# Side-chain replacements in a nanobody against a thioesterase

The target was a thioesterase from Pseudomonadota.

Target sequence: MAGLRIYETAILPEWIDYNGHLRDAYYTLIVSLASDALMDRLHLDAAYRKRTSCTLYTVEMHIHYLDEVKATDTALVGVRIVGADHKRIHAAFEILRAGHTGAAAVAEVMLLHVRQQGETAASVPFPPEVQAAIAQLEAETAGLSAAGPPSRRLELSSAPRSS

Starting nanobody, numbered sequentially along the chain: QVQLQESGGGTVQPGGSLKLSCSAAPEISSRIRVMGWFRQAPGQEREFVAGIFGLSGDSYYADSVKGRFTISRDNAMNAVYLQMNSVKAEDTAVYYCAAGKTSTSGYTESSYDYWGQGTQVTVSS

In silico complex, binder last:
């Protein structure tokens, strides 16, 4: 079951390599733009940032590249709330291609609520209305399965040595 | 100037059908990335009904209308339509067309930048 559809975009020409495929860096850009869409859905929009000086920082991202995206594709992004606490959201994103089956990429991100003061920032709890929006979205996406492999340390395998 | 204009409202019997239309003014149509419908019954908050993405044309619905209502659009996002089938008394409301500049799934009013004036739908026996 795919995540809740939160964002879509055409593939811009500057995102494409000479083979006509989306470069790896731009998968992460698409996830970042989808995170902005998630923020807007959660009432963490431009007005909120201006009023409160608060925003979400991405503090960790894990991404798996599963298939190529071409210049003619439309990228569709689904989101699932994996969990949340008083100041953090663990979100999972899938990048899909319109008219195709299966995800082209999957990503997990950890988002932290911060108040910006000059050149510094400190983590702060979500206000009640944002906590309610997160809980509602978590409930709406409950039971959706993880779309891709779990995050793990990269390694090359070694054959066992015989004695 | 009116940026979004609804039409097609009226009275319909329970179980009947009605089609709403919404047209976007030319000066905003190139900026639209998502369109949707909301409704407001007397004494109630305005609630999401249906939305549609501009690029994919994927649609999404409030649970209360899934299977009964269908949202559609023209290719240029100049217009959006709401086909209301199997209508119920609880569908009585003023229906508002909305359009957003951001390609998000807009389940809340804050996701939308432009609003129509509304068209009344009344379901009565």
């Amino acid at each position: 079951m795919a995540g809740l559809r939160i964002y879509e975009t055409a593939i811009l020409p500057e995102w494409i390599d000479y083979n006509g495929h989306l470069r790896d860096a731009y998968y992460t850009l698409i996830v970042s733009l989808a995170s902005d869409a998630l923020m807007d859905r959660l009432h963490l929009d431009a007005a909120y940032r201006k009023r409160t000086s608060c925003t979400l920082y991405t503090v960790e991202m894990h991404i798996h590249y599963l298939d190529e995206v071409k210049a003619t594709d439309t990228a569709l992004v689904g989101v699932r709330i994996v969990g949340a606490d008083h100041k953090r959201i663990h979100a999972a994103f899938e990048i899909l291609r319109a008219g195709h089956t299966g995800a082209a990429a999957v990503a997990e991100v950890m988002l932290l609520h911060v108040r910006q003061q000059g050149e510094t920032a400190a983590s702060v709890p979500f206000p009640p209305e944002v906590q309610a929006a997160i809980a509602q979205l978590e409930a709406e996406t409950a039971g959706l399965s993880a779309a891709g492999p779990p995050s793990r340390r990269l390694e090359l395998s070694s054959a066992p040595r015989s004695s | 100037q009116v940026q979004l204009q609804e039409s097609g409202g009226g009275t319909v019997q329970p179980g009947g059908s009605l089609k709403l239309s919404c047209s976007a003014a030319p000066e905003i149509s190139s900026r639209i990335r998502v369109m949707g419908w909301f409704r407001q019954a007397p004494g109630q908050e305005r609630e999401f009904v249906a939305g549609i993405f501009g690029l994919s044309g994927d649609s999404y619905y409030a649970d209360s209308v899934k299977g009964r209502f269908t949202i559609s659009r023209d290719n240029a996002m100049n217009a959006v339509y709401l086909q209301m089938n199997s209508v119920k008394a609880e569908d009585t409301a003023v229906y508002y067309c909305a359009a957003g500049k951001t390609s998000t799934s807009g389940y809340t009013e804050s996701s939308y930048d432009y609003w129509g004036q509304g068209t009344q739908v009344t379901v009565s026996s």

All structures and binding outcomes described here were predicted computationally, and none was measured in an experiment.

1. The first design made the replacement T108S in the binder's CDR3 loop, where threonine grazed target H43. It ranked about level with the starting nanobody, which remained the baseline, the best design so far. The serine only brushed target D40 and D45, suggesting that this position was too peripheral for a methyl group to matter.

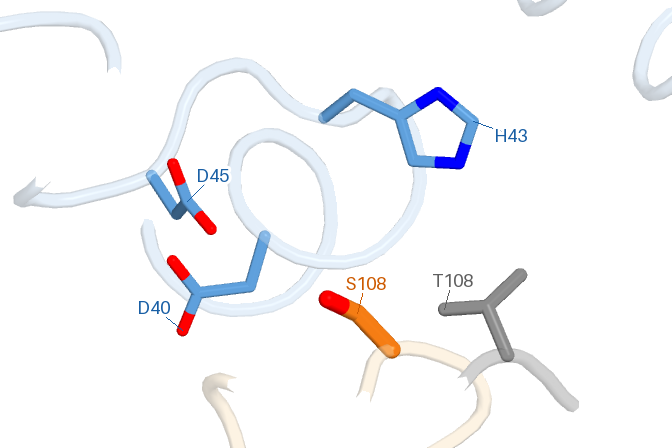
T108S beside target D40, H43 and D45, with the old side chain in gray, the new one in orange and target residues in blue. These views use one predicted model apiece and draw its polar contacts as dashes; a bond that most other predictions lack is treated as absent in the text.

2. This design combined S103F, T108S and S110E in CDR3. Binder S103 had rested against target E8, their backbones hydrogen-bonded, while T108 and S110 grazed target H43 and D45, respectively. Predicted binding was essentially unchanged, and the baseline stayed. F103 lay against target E8, T9 and A10, with a backbone hydrogen bond to Y7, and S108 remained peripheral. E110 bonded to the backbone of target A46 and formed a salt bridge with R49, and binder D63 paired with target R41. Losses may have offset these gains: binder T104 left target A37, and S105 lost its backbone bond to target I6.

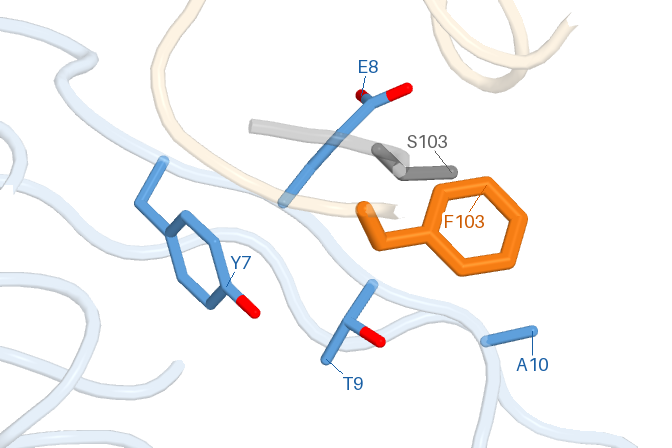
S103F near target Y7, E8, T9 and A10, with the old binder laid onto the new pose.

3. S111L replaced a CDR3 serine that had no consistent contact with the target. Predicted binding was stronger, and this design became the baseline. The leucine packed against target D40, while binder F53 and D58 gained contact with target L76. The longer, nonpolar side chain probably reached a surface that serine could not, since even a charged residue offers carbon atoms to pack against.

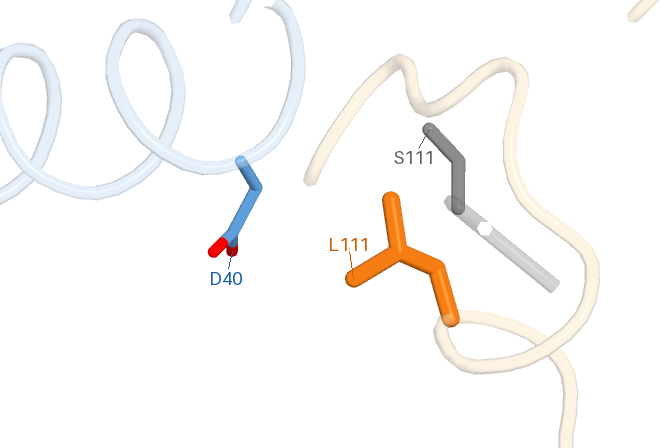
S111L beside target D40.

4. Three CDR3 replacements came together: G100K, T104S and T108S. G100 had made no lasting contact, T104 rested on target A37, and T108 brushed target D40 and H43. The design ranked higher, so all three entered the baseline. S104 kept the A37 contact and added a hydrogen bond to target D40, whereas K100 found no steady partner and S108 grazed target D45. Binder F53 and D58 lost their packing against target L76, and D58 also against target R5. The new bond is a plausible source of the gain, but S104 was not tested separately.

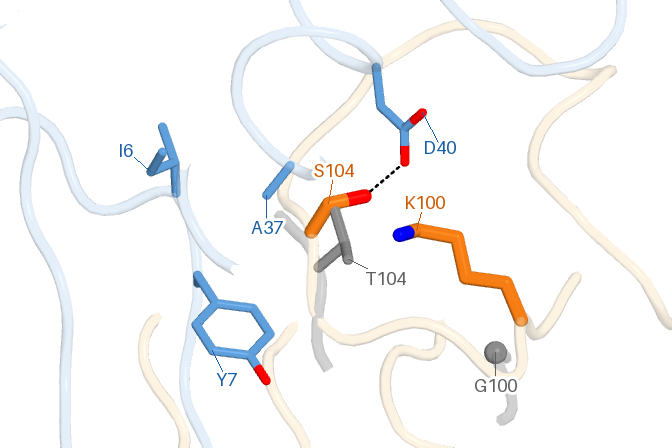
T104S and G100K with target I6, Y7, A37 and D40.

5. In CDR1, R33F exchanged an arginine that lightly touched target E8 for an aromatic ring. The ranking hardly moved, and the replacement was not kept. F33 had no regular contact with the target, and binder S103 stopped packing against target Y7. The arginine's charge apparently contributed little, despite the glutamate nearby.

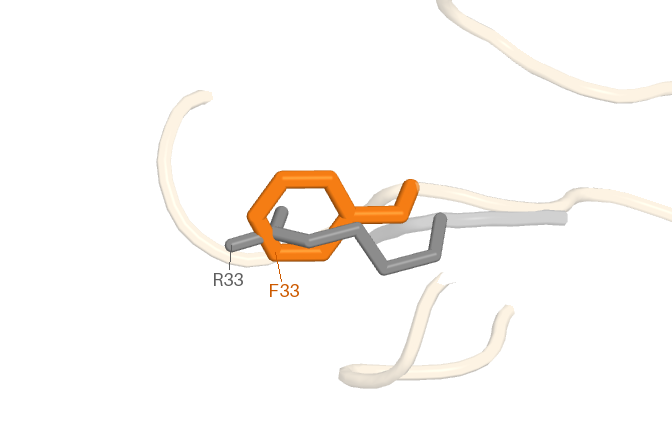
R33F, with no target residue close enough to be drawn.

6. L111F enlarged the CDR3 leucine, which in the baseline lay against target D40 and D45. This was predicted to diminish binding sharply, so leucine stayed. The phenylalanine packed against D40 but no longer against D45. A broad, rigid ring may fit this surface less well than a branched chain, although both are hydrophobic.

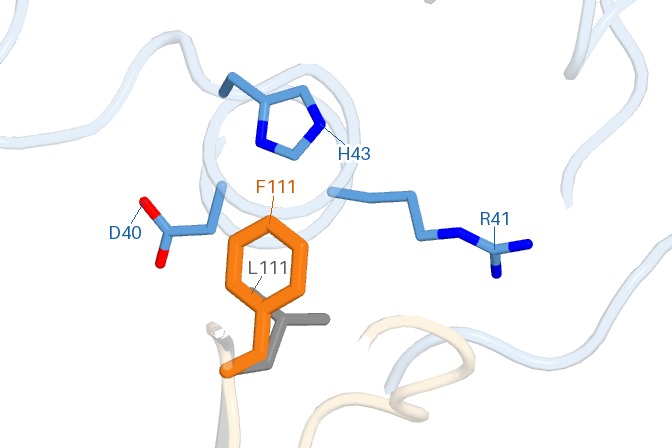
L111F near target D40, R41 and H43, with the old binder laid onto the new pose.

7. S105G removed a CDR3 side chain that hydrogen-bonded to the backbone of target R5, at a position whose own backbone paired with that of target I6. The design was far inferior by the score and was set aside. Glycine preserved the I6 pairing but had no hydroxyl to offer R5. That loss, perhaps with added loop flexibility, could account for the drop.

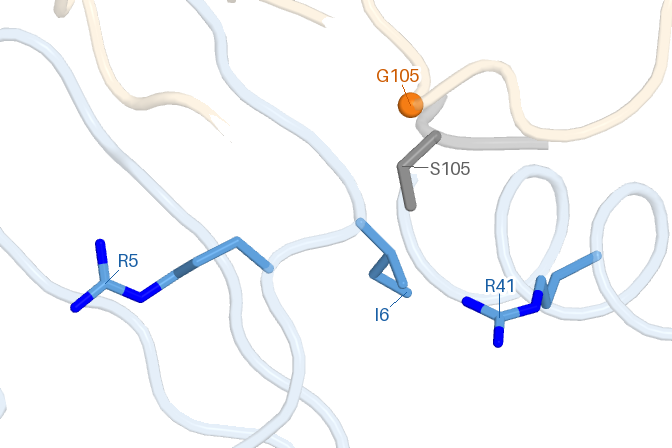
S105G with target R5, I6 and R41.

8. In CDR2, F53I replaced a ring that lay along the target strand at R5, I6, Y7 and E8. Predicted binding was much weaker, and the baseline was retained. The variant could not be placed reliably on the target, so its contacts were unknown. Isoleucine is hydrophobic too, but its shorter, branched shape probably could not cover the strand as the flat ring had.

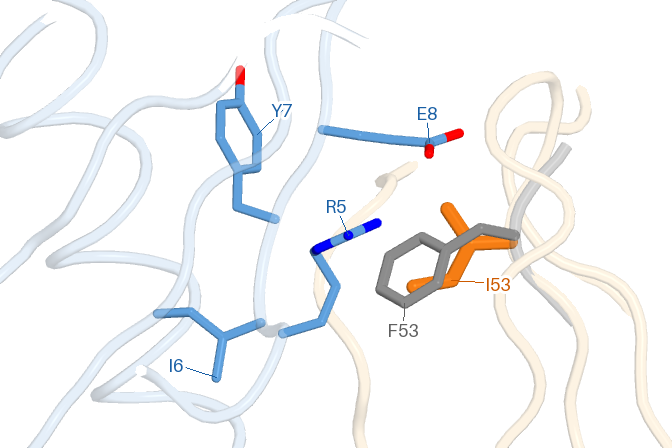
F53I near target R5, I6, Y7 and E8, with the variant laid onto the earlier design's pose.

9. The next design joined F53L and S56E in CDR2 with S110Y in CDR3. F53 had covered target R5 through E8, S56 had hydrogen-bonded to target E8 and touched L76, and S110 had bonded to target D45. It ranked far lower, and none of the three was kept. No dependable arrangement of the complex emerged. Removing the ring, placing a negative charge near target E8 or adding bulk near D45 could each have contributed.

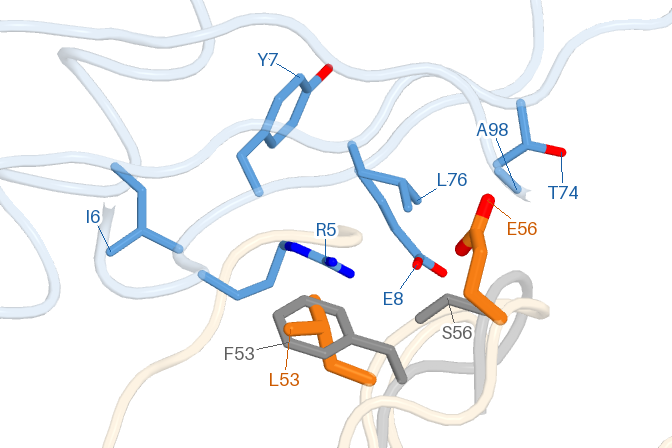
F53L and S56E near target R5 through E8, T74 and L76, with the variant laid onto the earlier design's pose.

10. G54A added a methyl group to a CDR2 glycine whose backbone hydrogen-bonded to target E8. The replacement was predicted to boost binding and joined the baseline. A54 itself only grazed E8, but in CDR3, S104 gained packing against target D40, and both S105 and Y107 gained hydrogen bonds to target R41. The local contacts did not explain the gain. Alanine may have restricted the CDR2 backbone in a way that seated the neighbouring loop better.

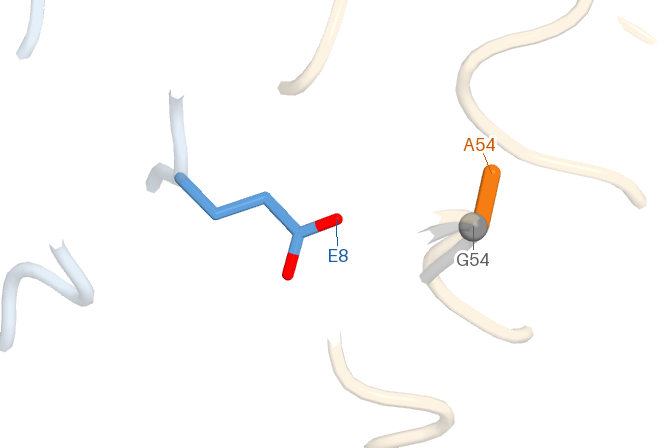
G54A beside target E8.

11. S110T altered the CDR3 serine that hydrogen-bonded to target D45. Predicted binding stayed about the same, and the baseline kept its serine. Threonine made the same bond, which suggests that there was room for its extra methyl group but little to gain from it.

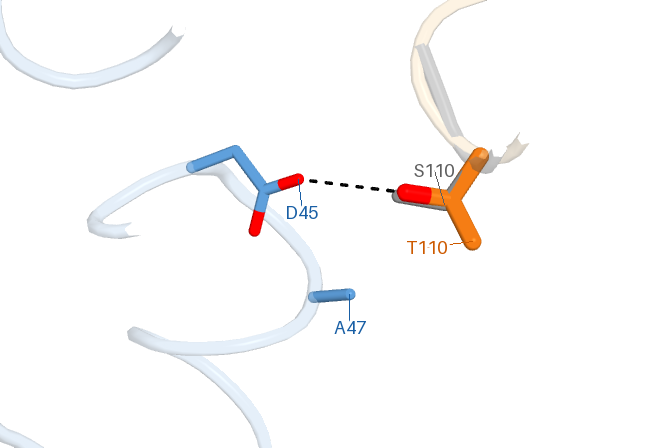
S110T with target D45 and A47.

12. This design carried T102Q, S104P and S108D, all in CDR3. T102 and S108 had only skimmed target D40 and D45, respectively, while S104 sat against target A37 and D40 and hydrogen-bonded to the latter. The combination ranked far below the baseline and was dropped. Its position on the target was too uncertain to read contacts from. Proline lacks a hydroxyl and constrains the backbone, and aspartate might be repelled by target D45, but no single replacement could be blamed.

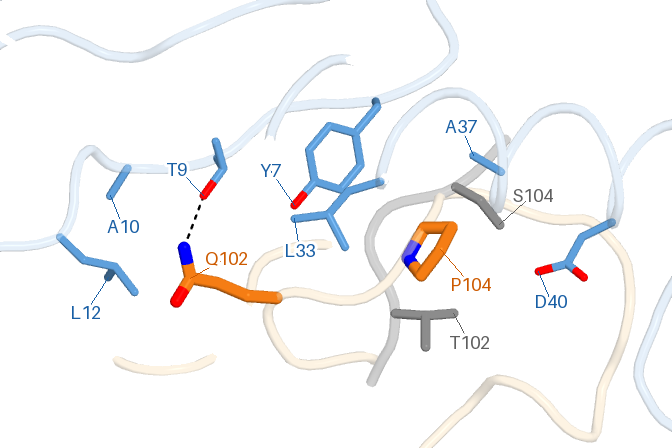
S104P and T102Q among target residues including Y7, T9, A37 and D40.

13. S104N, made alone, put a larger polar group in place of the serine that contacted target A37 and D40. Predicted binding was far weaker, so S104 remained. Asparagine still touched A37 but neither packed against D40 nor bonded to it, and binder S110 lost its bond to target D45. The ability to form hydrogen bonds was evidently insufficient, and the site seemed to suit a short side chain bearing a hydroxyl.

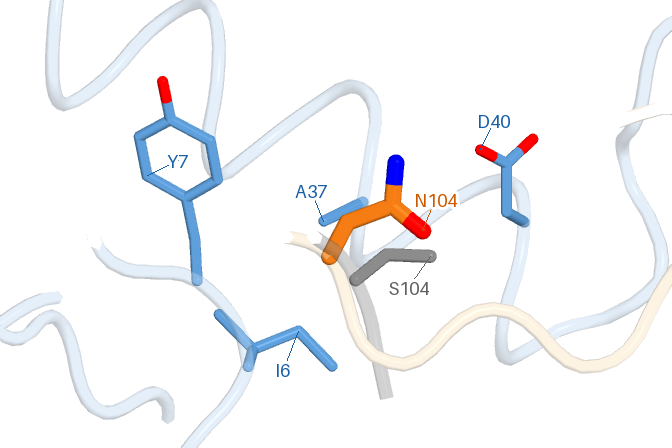
S104N with target I6, Y7, A37 and D40.

14. F53H in CDR2 was combined with S103R and G106N in CDR3. In the baseline, F53 lay against target R5, Y7 and E8, S103 against target Y7 and E8, and G106 just reached target D40 and R41. By the score, this design was greatly inferior, and it was not adopted. The prediction gave no trustworthy placement. A more polar ring or crowding from the two larger CDR3 residues might have been responsible, but their effects could not be separated.

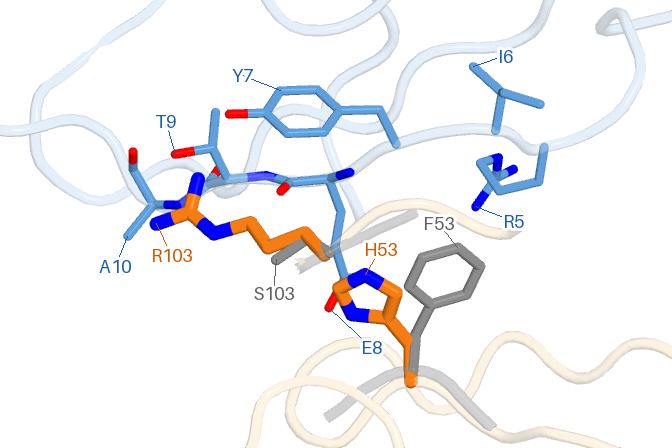
S103R and F53H near target R5 through A10, with the variant laid onto the earlier design's pose.

15. F53V put a small, branched side chain in place of the CDR2 ring that covered target R5, Y7 and E8. It was predicted to diminish binding greatly, and phenylalanine stayed. As with isoleucine, the complex could not be modelled with confidence. Together, these two single replacements suggested that the position needed the ring's size and shape as well as its hydrophobicity.

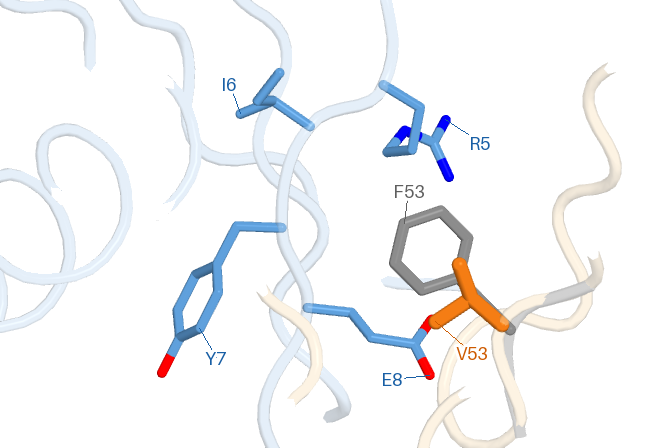
F53V near target R5, I6, Y7 and E8, with the variant laid onto the earlier design's pose.

16. S105E replaced the CDR3 serine that by now hydrogen-bonded to target R41 as well as to the backbones of target R5 and I6. The design ranked much lower and was discarded. Glutamate lay against target L4 and R5, with its backbone paired to R5 instead of I6, and formed no salt bridge with R41. Binder S104 also lost its hold on target D40. The longer side chain probably shifted the loop, at a cost that outweighed any relief from binder D63 moving away from the like-charged target E140.

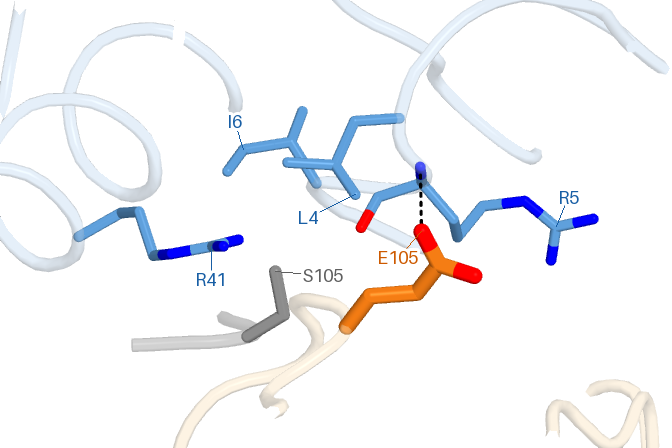
S105E with target L4, R5, I6 and R41.

17. L111N swapped the CDR3 leucine resting on target D40 and D45 for a polar residue of similar size. Predicted binding was much weaker, leaving the baseline in place. Asparagine only brushed D40, and binder S104 lost both its bond and its packing there. Binder S103 traded contact with target Y7 for a backbone bond to target E8, while F53 and S105 gained contact with target I6. These additions apparently could not make up for the loosened grip around D40.

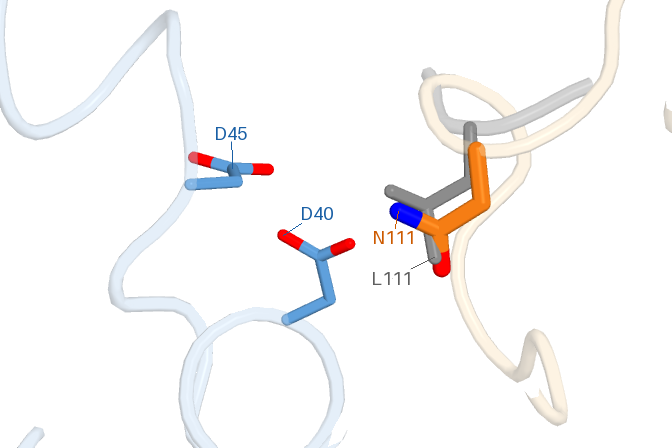
L111N beside target D40 and D45.

18. F53I, S104I and S105I introduced isoleucine into both CDR2 and CDR3. F53 had covered target R5, Y7 and E8, S104 had engaged target A37 and D40, and S105 had bonded to target R5, I6 and R41. The design ranked far lower and was not carried forward. No reliable complex was predicted. F53I had already been damaging alone on an earlier baseline, so the further cost of removing the two hydroxyls could not be judged.

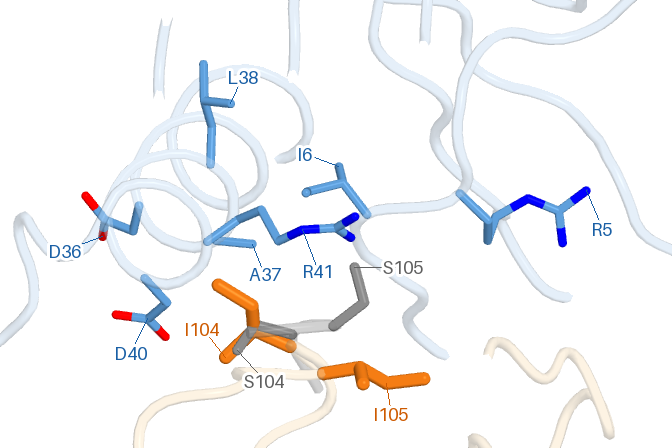
S104I and S105I near target R5, I6, A37, D40 and R41, with the variant laid onto the earlier design's pose.

The best design overall was design 10, which carried G54A, G100K, T104S, T108S and S111L. Its predicted binding was far stronger than that of the starting nanobody, and its interface was modelled with confidence.

Final sequence: QVQLQESGGGTVQPGGSLKLSCSAAPEISSRIRVMGWFRQAPGQEREFVAGIFALSGDSYYADSVKGRFTISRDNAMNAVYLQMNSVKAEDTAVYYCAAKKTSSSGYSESLYDYWGQGTQVTVSS

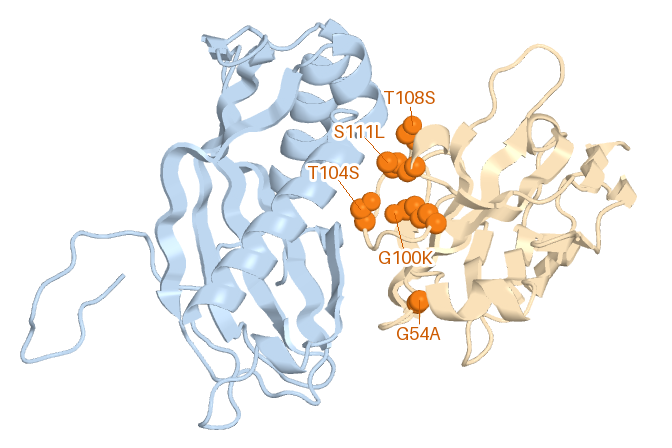
The whole final complex, with the target in pale blue, the binder in pale orange and the side chains that differ from the start as orange spheres.

Against this target, the predictions favor a binder that holds both the strand from R5 to A10 and the patch formed by helix residues A37, D40 and R41 with loop residue D45. On the strand, they favor phenylalanine at binder position 53, followed by alanine rather than glycine at 54. Binder L55 and S56 hydrogen-bonded to target E8, and binder D58 formed a salt bridge with target R5, although none of these three was varied alone.

In CDR3, the predictions favor small hydroxyl side chains: serine at 104 for target D40, and serine at 105 to link the target's strand backbone with R41, which binder Y107 also engaged. Position 111 was best served by leucine, lying against target D40 and D45. There was more freedom at binder positions 108 and 110, which accepted serine or threonine, and at 33, which accepted phenylalanine.

The predictions argue against isoleucine or valine at binder position 53, asparagine at 104, glycine or glutamate at 105, and phenylalanine or asparagine at 111. At these positions, they favor a close match in side-chain size and shape over a general match in hydrophobicity or charge.